# Editing a minibinder against a bacterial protein tyrosine phosphatase

The target is a bacterial protein tyrosine phosphatase.

Target sequence: MIRILFVCTGNIFRSRFAEEVFNHLCKTKNVNATAFSAGLQVGKYRQRKMYKPALIELKRLEIIPSRSDEDSIHINDIDISIYDQIICMDRQEHKPMVDSNQFLSSYAIKYWDIVDMPKVSSQISLPKCYKKVDELVKQLH

Starting binder sequence: PESIQDEILRQAEGFPPEIRAEIRLFVAAERRALAEQGPTPDFDEQFLEELEFLVEMLSERHDGPEAQAQLAAMREEVDRLLAEVRAQ

Predicted starting complex, target first:
Amino acid sequence: MIRILFVCTGNIFRSRFAEEVFNHLCKTKNVNATAFSAGLQVGKYRQRKMYKPALIELKRLEIIPSRSDEDSIHINDIDISIYDQIICMDRQEHKPMVDSNQFLSSYAIKYWDIVDMPKVSSQISLPKCYKKVDELVKQLH
Amino acid sequence: PESIQDEILRQAEGFPPEIRAEIRLFVAAERRALAEQGPTPDFDEQFLEELEFLVEMLSERHDGPEAQAQLAAMREEVDRLLAEVRAQ
Repeated sequence: MIRILFVCTGNIFRSRFAEEVFNHLCKTKNVNATAFSAGLQVGKYRQRKMYKPALIELKRLEIIPSRSDEDSIHINDIDISIYDQIICMDRQEHKPMVDSNQFLSSYAIKYWDIVDMPKVSSQISLPKCYKKVDELVKQLH
Repeated sequence: PESIQDEILRQAEGFPPEIRAEIRLFVAAERRALAEQGPTPDFDEQFLEELEFLVEMLSERHDGPEAQAQLAAMREEVDRLLAEVRAQ
């Protein structure tokens, strides 16, 4: 089974959306893969649950989230060695955080360009994220 | 008639420069999304939901009593506007 870890800063928005979309698409397309998500700076915000705009977009896509009631998880609190790919949502935002995290120094990290609010609207970033996740799932099929 | 976006910008005019800049950046990004993708039935609700989160983040980063009072007033306005949008 292929295992993907999606990573953003707070693990409430972009990485949570990517995780739910990936798992949904793998189930509907019968792809033997699963995803989880974590954050590089969990605790930066008081928000611990999935961010409402992510829930709204998942509902529009007819995706029932499996982990929307779970709290955000810091990447240092999980065993990242089990993941085949580790994907940070935005290189510009996340590469400095990864470079300063000694627990990540030995891992190959992939970077996307899904920019956070307020700089880019969720109405732009979430459809873009969906497309990137869908392309990834197709590559694993 | 003043749009929700223009009302928010007007309310933010008196905010500290750093806070005002963040709110202006947010509104500009939402206007670009509207121009690129066109209106959706949920646009105003989504805008206000994201603004609610932005206001909360700004409240956590700005400790001054005047900034806190201004952000609290914006939170109240967001709540009022959300109630109006959801009633439609």

Every structure and every effect of a sequence change described here comes from a model's predictions, not from measurement.

## Serine in place of Pro1, arginine in place of Glu66

The first variant has serine in place of Pro1 and arginine in place of Glu66, and predicted binding is essentially unchanged. Neither position, at the binder's N-terminus or in its fourth helix, holds a lasting contact with the target before or after. A salt bridge from binder Glu60 to target Arg46 disappears at no apparent cost. The starting design remains the current lead.

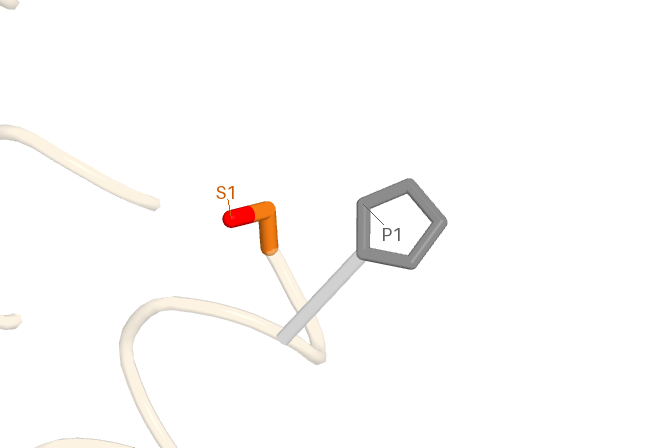
Serine in place of Pro1, with the old binder overlaid on the new pose, the old side chain gray and the new one orange; target residues would be blue, but none is near enough to draw. Only one of the repeated predictions is pictured each time, with dashes for its possible hydrogen bonds; the description keeps to bonds found in a majority of the models.

## Phenylalanine in place of Glu49

Phenylalanine in place of Glu49, in the binder's third helix, is predicted to improve binding. The glutamate rested against target Lys52 and formed a salt bridge with it. The ring keeps the packing and extends it to target Pro53 and Ile56, while the backbone at position 49 gains a hydrogen bond to target Tyr51.

Covering this largely nonpolar patch is probably worth more than the charge pair, since an exposed salt bridge has to compete with water. This variant becomes the current lead.

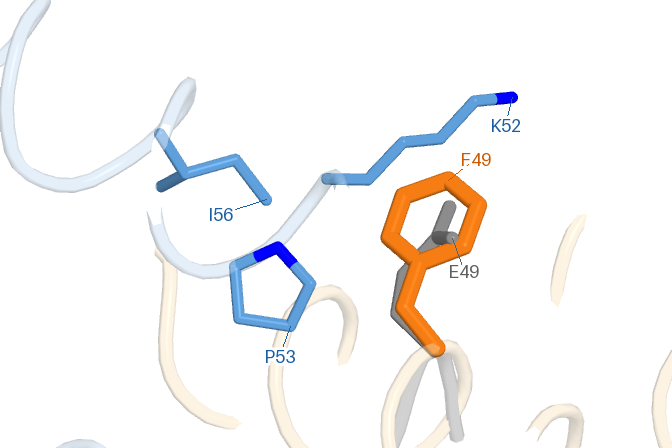
Phenylalanine in place of Glu49, beside target Lys52, Pro53 and Ile56.

## Valine in place of Glu30, tyrosine in place of Phe43

With valine in place of Glu30 and tyrosine in place of Phe43, the design ranks lower. Glu30, in the second helix, hydrogen bonded to target Ser121 and Gln123. Valine has no polar group to offer and only grazes them. Tyrosine, in the third helix, lies against target Gln123 just as phenylalanine did. The lost hydrogen bonds are the likelier cause, though the two edits are not tested separately, and neither is kept.

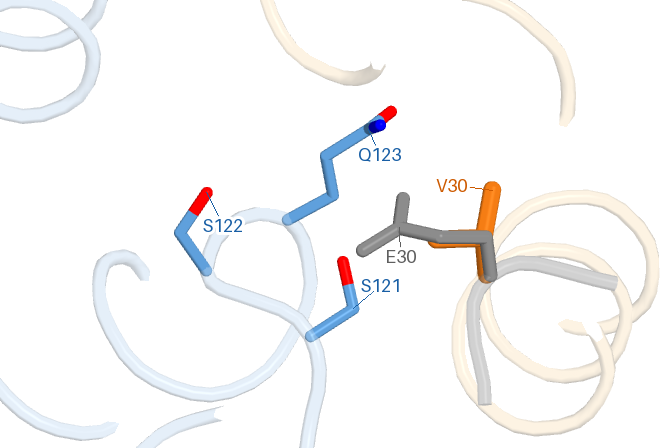
Valine in place of Glu30, near target Ser121, Ser122 and Gln123.

## Arginine in place of Ala29, aspartate in place of Glu56, histidine in place of Arg86

Combining arginine in place of Ala29, aspartate in place of Glu56 and histidine in place of Arg86 is computed to be unfavorable. Ala29 sits lightly against the target loop from Pro118 to Ser121. Arginine reaches target Lys119, packing against it and hydrogen bonding to its backbone. Position 56 gives up a faint contact with target Arg46, and position 86 has no stable contact either way.

Meanwhile, binder Phe26 loses target Met117, and binder Glu30 and Gln46 lose their contacts with target Gln123. The new bond may come at the neighbors' expense, and the edits are dropped.

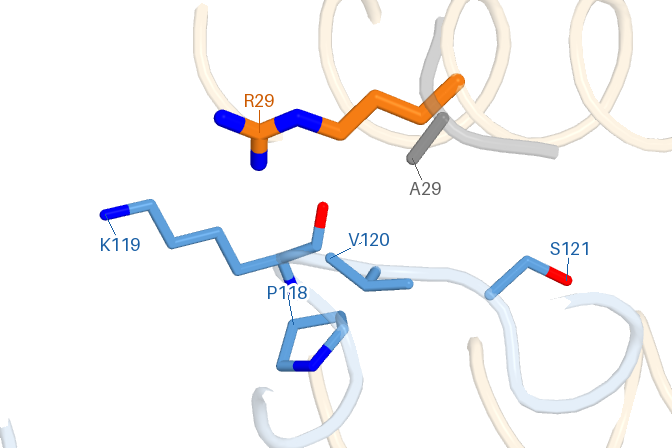
Arginine in place of Ala29, along the target loop from Pro118 to Ser121.

## Glycine in place of Glu45, lysine in place of Arg61

Glycine in place of Glu45, together with lysine in place of Arg61, is predicted to impair binding. Lysine no longer shows the close approach of like charges that Arg61 made with target Lys44. Glycine, however, removes a side chain that leaned on target Ile56, and it tends to destabilize helices. Binder Gln46, Phe49 and Phe53 each lose a packing contact too, which could reflect a looser third helix. The current lead stays as it is.

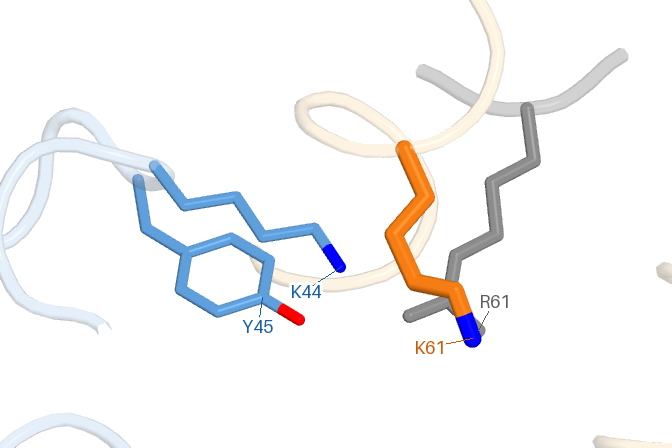
Lysine in place of Arg61, near target Lys44 and Tyr45.

## Histidine in place of Ala29, phenylalanine in place of Glu30, isoleucine in place of Met57

This variant carries histidine in place of Ala29, phenylalanine in place of Glu30 and isoleucine in place of Met57, and it ranks below the current lead. Histidine hydrogen bonds to the backbone of target Lys119. Phenylalanine lies against target Gln123 but cannot make the glutamate's hydrogen bonds, and position 57 trades target Tyr45 for Pro118.

No single edit can be blamed, and all are set aside. Still, enlarging Ala29 and making position 30 nonpolar have each now appeared in two lower-ranking variants.

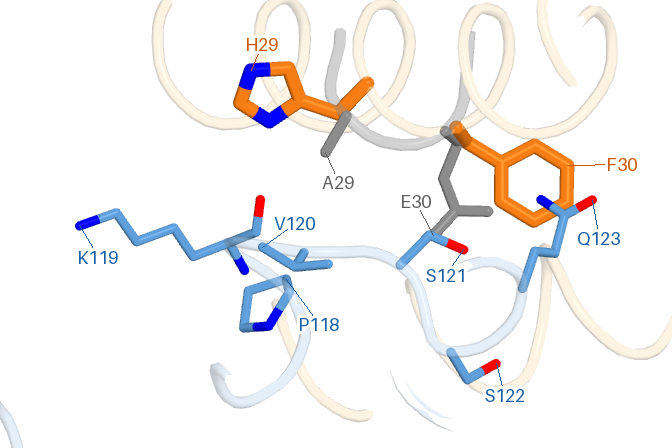
Histidine in place of Ala29 and phenylalanine in place of Glu30, facing target Pro118 through Gln123.

## Proline in place of Ala29

Proline in place of Ala29 is predicted to diminish binding sharply. The model can no longer place the binder with confidence, so there are no new contacts to interpret. Proline lacks the backbone hydrogen that a helix needs, and it plausibly distorts the second helix where it passes the target loop. Alanine, small and well suited to helices, stays.

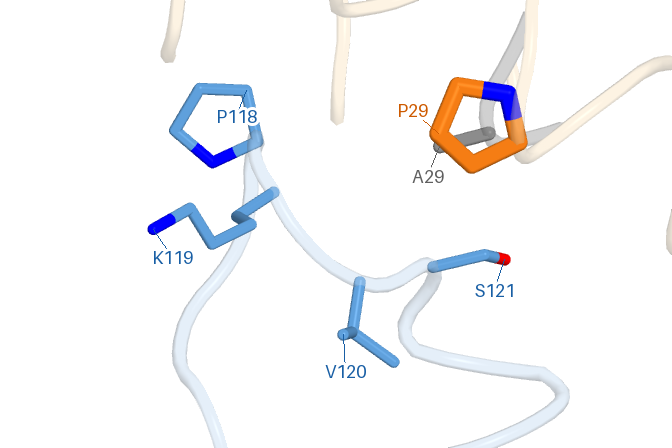
Proline in place of Ala29, with target Pro118, Lys119, Val120 and Ser121.

## Valine in place of Gln46, glutamate in place of Arg61

Pairing valine in place of Gln46 with glutamate in place of Arg61 is predicted to boost binding. Valine gives up the glutamine's hydrogen bond to the backbone of target Pro53 but still packs against target Ile56 and Gln123, and its nonpolar surface is a natural match for isoleucine. Glutamate makes no lasting contact, yet it removes a positive charge from beside target Lys44. Either edit could account for the gain, and both enter the current lead.

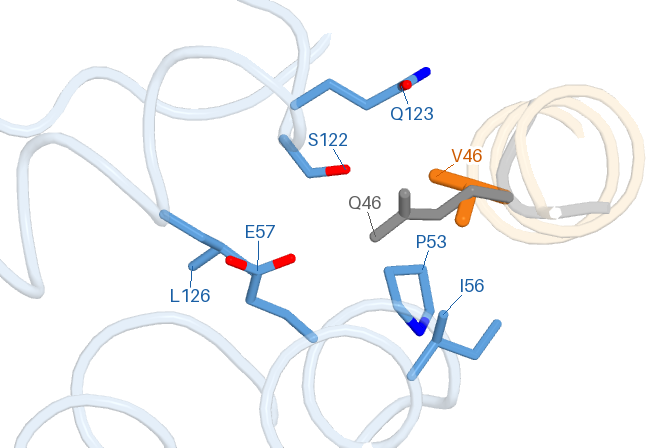
Valine in place of Gln46, among target residues including Pro53, Ile56 and Gln123.

## Arginine in place of Glu22, valine in place of Gln37, serine in place of Phe43

The design ranks higher with arginine in place of Glu22, valine in place of Gln37 and serine in place of Phe43. Position 22 loses only a glancing contact with target Pro118. Valine drops a hydrogen bond to the backbone of target Gln123 but stays against target Ile124, where binder Glu36 now joins it. Serine hydrogen bonds to Gln123, which phenylalanine only packed against.

Nonpolar surface now meets the isoleucine and a hydroxyl meets the glutamine, a plausible source of the gain, though the credit cannot be divided. All three edits are carried forward.

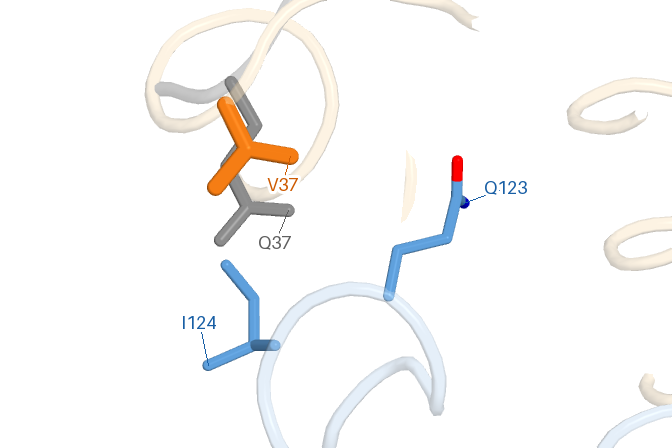
Valine in place of Gln37, next to target Gln123 and Ile124.

## Methionine in place of Leu25, leucine in place of Asp42, glutamine in place of Leu54

Methionine in place of Leu25, leucine in place of Asp42 and glutamine in place of Leu54 are together computed to be unfavorable. Methionine brushes target Pro118, where Leu25 had no stable contact. Asp42 packed against target Ile56, whereas leucine only skims Ile56 and Arg60. Glutamine keeps Leu54's contact with Pro118 but sets a polar amide against a nonpolar ring. The changes at 42 or 54 could explain the decline, and the variant is dropped.

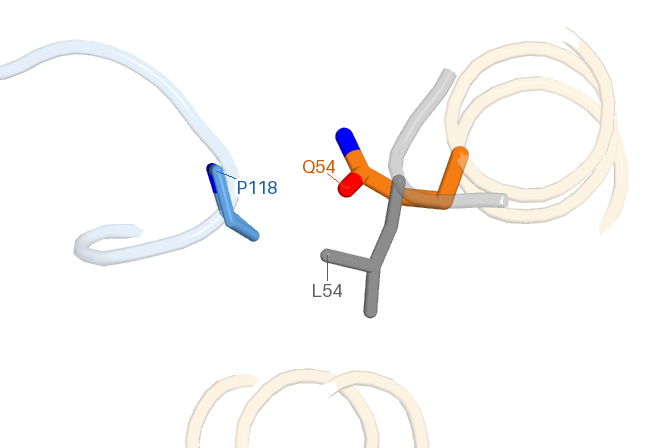
Glutamine in place of Leu54, beside target Pro118.

## Valine in place of Phe53

On its own, valine in place of Phe53 is predicted to impair binding. The ring, in the third helix, lay against target Tyr45 and Tyr51. Valine keeps Tyr51 and picks up target Met117, but loses Tyr45. A short, branched side chain probably fills this space less well and is also less comfortable in a helix. Phe53 is retained.

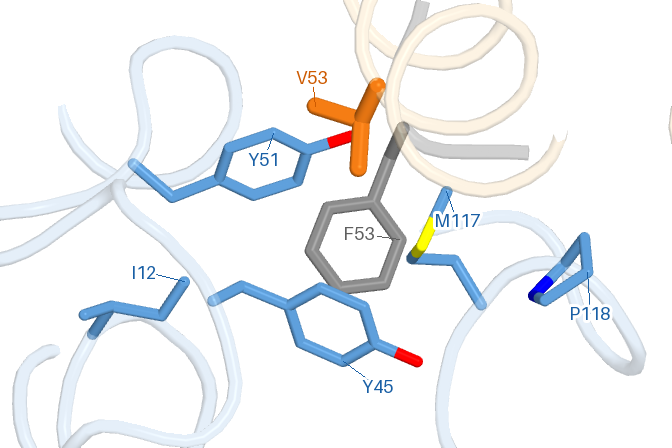
Valine in place of Phe53, among target residues including Tyr45, Tyr51 and Met117.

## Alanine in place of Glu36, arginine in place of Glu50

A variant with alanine in place of Glu36 and arginine in place of Glu50 ranks far lower, and its binding position becomes uncertain. In the current lead, Glu36 rests on target Ile124, while Glu50 packs against target Met117 and hydrogen bonds to both the backbone and side chain of target Ser122.

Arginine is longer, oppositely charged and unable to accept hydrogen bonds as a carboxylate does. That makes it the stronger suspect, although the alanine may contribute. Both glutamates stay.

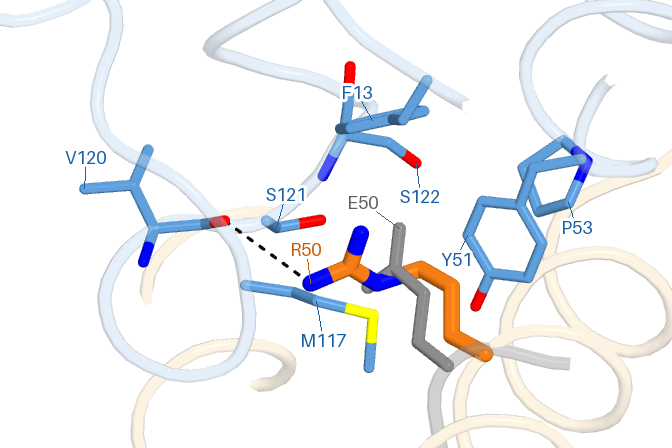
Arginine in place of Glu50, with target residues including Met117, Ser121 and Ser122.

## Methionine in place of Leu25

Tested alone, methionine in place of Leu25 makes no real difference to predicted binding. Neither side chain settles against the target. This suggests that the earlier decline with Met25 came from the accompanying edits at 42 and 54. The current lead keeps leucine.

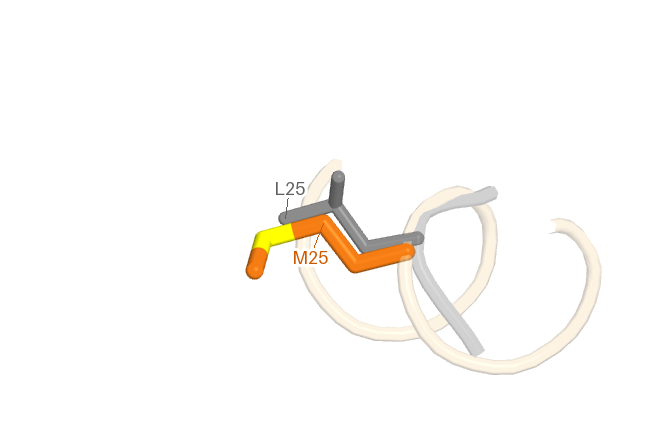
Methionine in place of Leu25, with no target residue close enough to show.

## Threonine in place of Glu45

Threonine in place of Glu45 is computed to be about neutral. The glutamate's packing against target Ile56 fades to a light touch, so that contact seems dispensable. If glycine here contributed to the earlier decline, helix flexibility is a likelier reason than the lost contact. Glu45 remains.

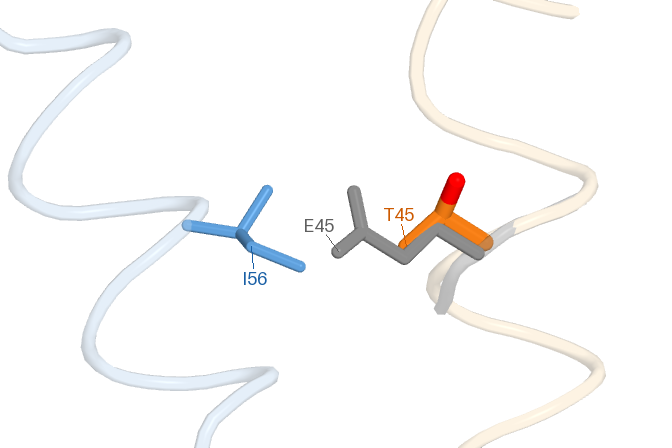
Threonine in place of Glu45, beside target Ile56.

## Isoleucine in place of Asp42

Isoleucine in place of Asp42 is predicted to diminish binding. Both side chains pack against target Ile56, so the contacts do not explain the result. Aspartate often stabilizes the start of a helix, and it may do so for the third helix here, a role that neither isoleucine nor the leucine tried earlier could fill. Asp42 is kept.

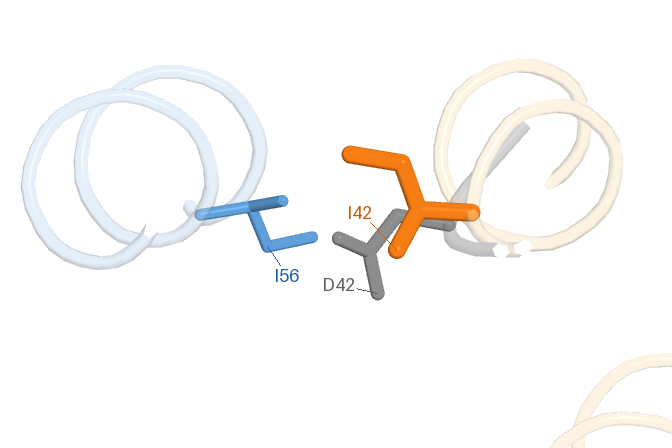
Isoleucine in place of Asp42, next to target Ile56.

## Methionine in place of Phe53

With methionine in place of Phe53, the design ranks about level with the current lead, which is unchanged. Methionine packs against target Tyr51 and Met117 and loses Tyr45, the same pattern valine showed. The contact with Tyr45 therefore cannot by itself explain valine's decline. Side-chain size or helix preference seems to matter more than an aromatic ring.

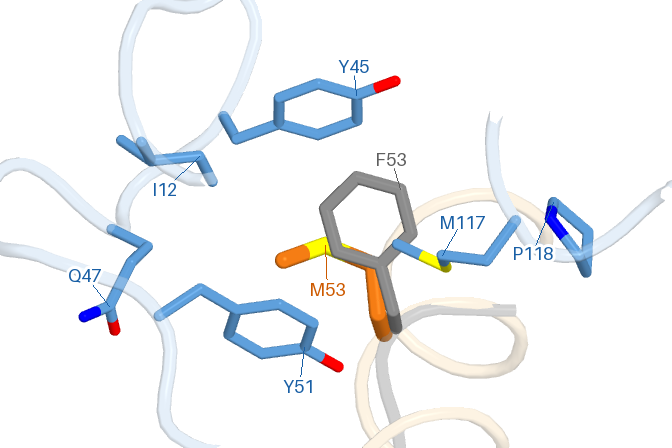
Methionine in place of Phe53, among target residues including Tyr45, Tyr51 and Met117.

## Glutamate in place of Leu34, leucine in place of Phe49, aspartate in place of Glu52

Glutamate in place of Leu34, leucine in place of Phe49 and aspartate in place of Glu52 are together predicted to impair binding severely. Position 34 grazes target Gln123 before and after, and binder position 52 loses a faint contact with target Tyr51. Leu49 keeps the backbone hydrogen bond to Tyr51 and the packing on target Lys52 and Pro53, but falls short of Ile56.

Elsewhere, binder Val37 leaves target Ile124 and binder Ser43 loses its bond to Gln123, while new contacts form with target Ser121 and Lys52. Losing the ring probably matters, given its earlier benefit, but the other edits may also unsettle the helices. None is kept.

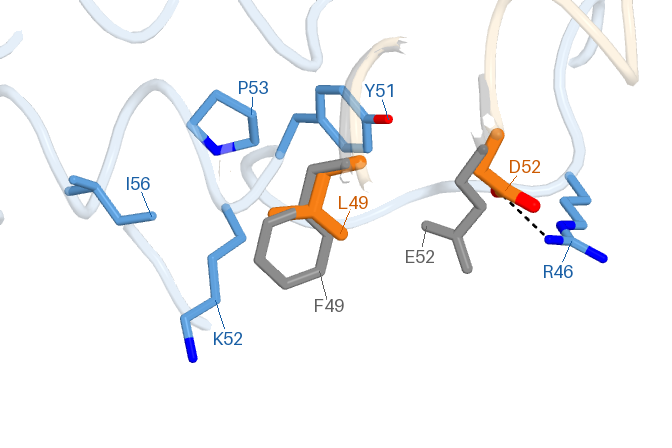
Leucine in place of Phe49 and aspartate in place of Glu52, near target Tyr51, Lys52, Pro53 and Ile56.

## The final design

The best design overall carries Arg22, Val37, Ser43, Val46, Phe49 and Glu61. It ranks far higher than the starting binder, and its interface is predicted with confidence.

Final binder sequence: PESIQDEILRQAEGFPPEIRARIRLFVAAERRALAEVGPTPDSDEVFLFELEFLVEMLSEEHDGPEAQAQLAAMREEVDRLLAEVRAQ

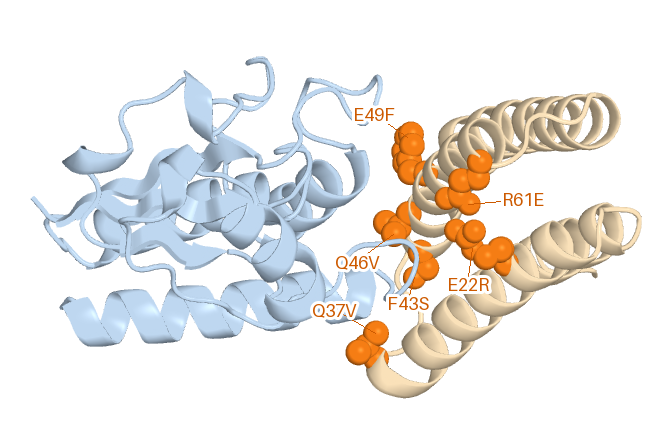
The final complex, with the target pale blue, the binder pale orange and the side chains that differ from the start shown as orange spheres.

## What this target wants from a binder

The predictions favor nonpolar cover for the target's nonpolar patches. The clearest case is phenylalanine at binder position 49, spanning target Lys52, Pro53 and Ile56. Position 53 needs a large hydrophobic side chain against target Tyr51, either phenylalanine or methionine. Binder Phe26 and Leu54 cover target Pro118, while Val46 and Val37, each adopted alongside other edits, meet target Ile56 and Ile124.

At target Ser122 and Gln123, the predictions favor hydrogen-bonding partners: binder Glu50 for the serine, and Glu30 and Ser43 for the glutamine. They also favor keeping alanine at binder position 29 and aspartate at 42, and possibly avoiding positive charge at 61, near target Lys44.

The edits to avoid on their own are proline at 29, isoleucine at 42 and valine at 53. With less certainty, because they came in combinations, the predictions also disfavor bulky residues at 29, nonpolar ones at 30, glycine at 45, leucine at 49 and arginine at 50.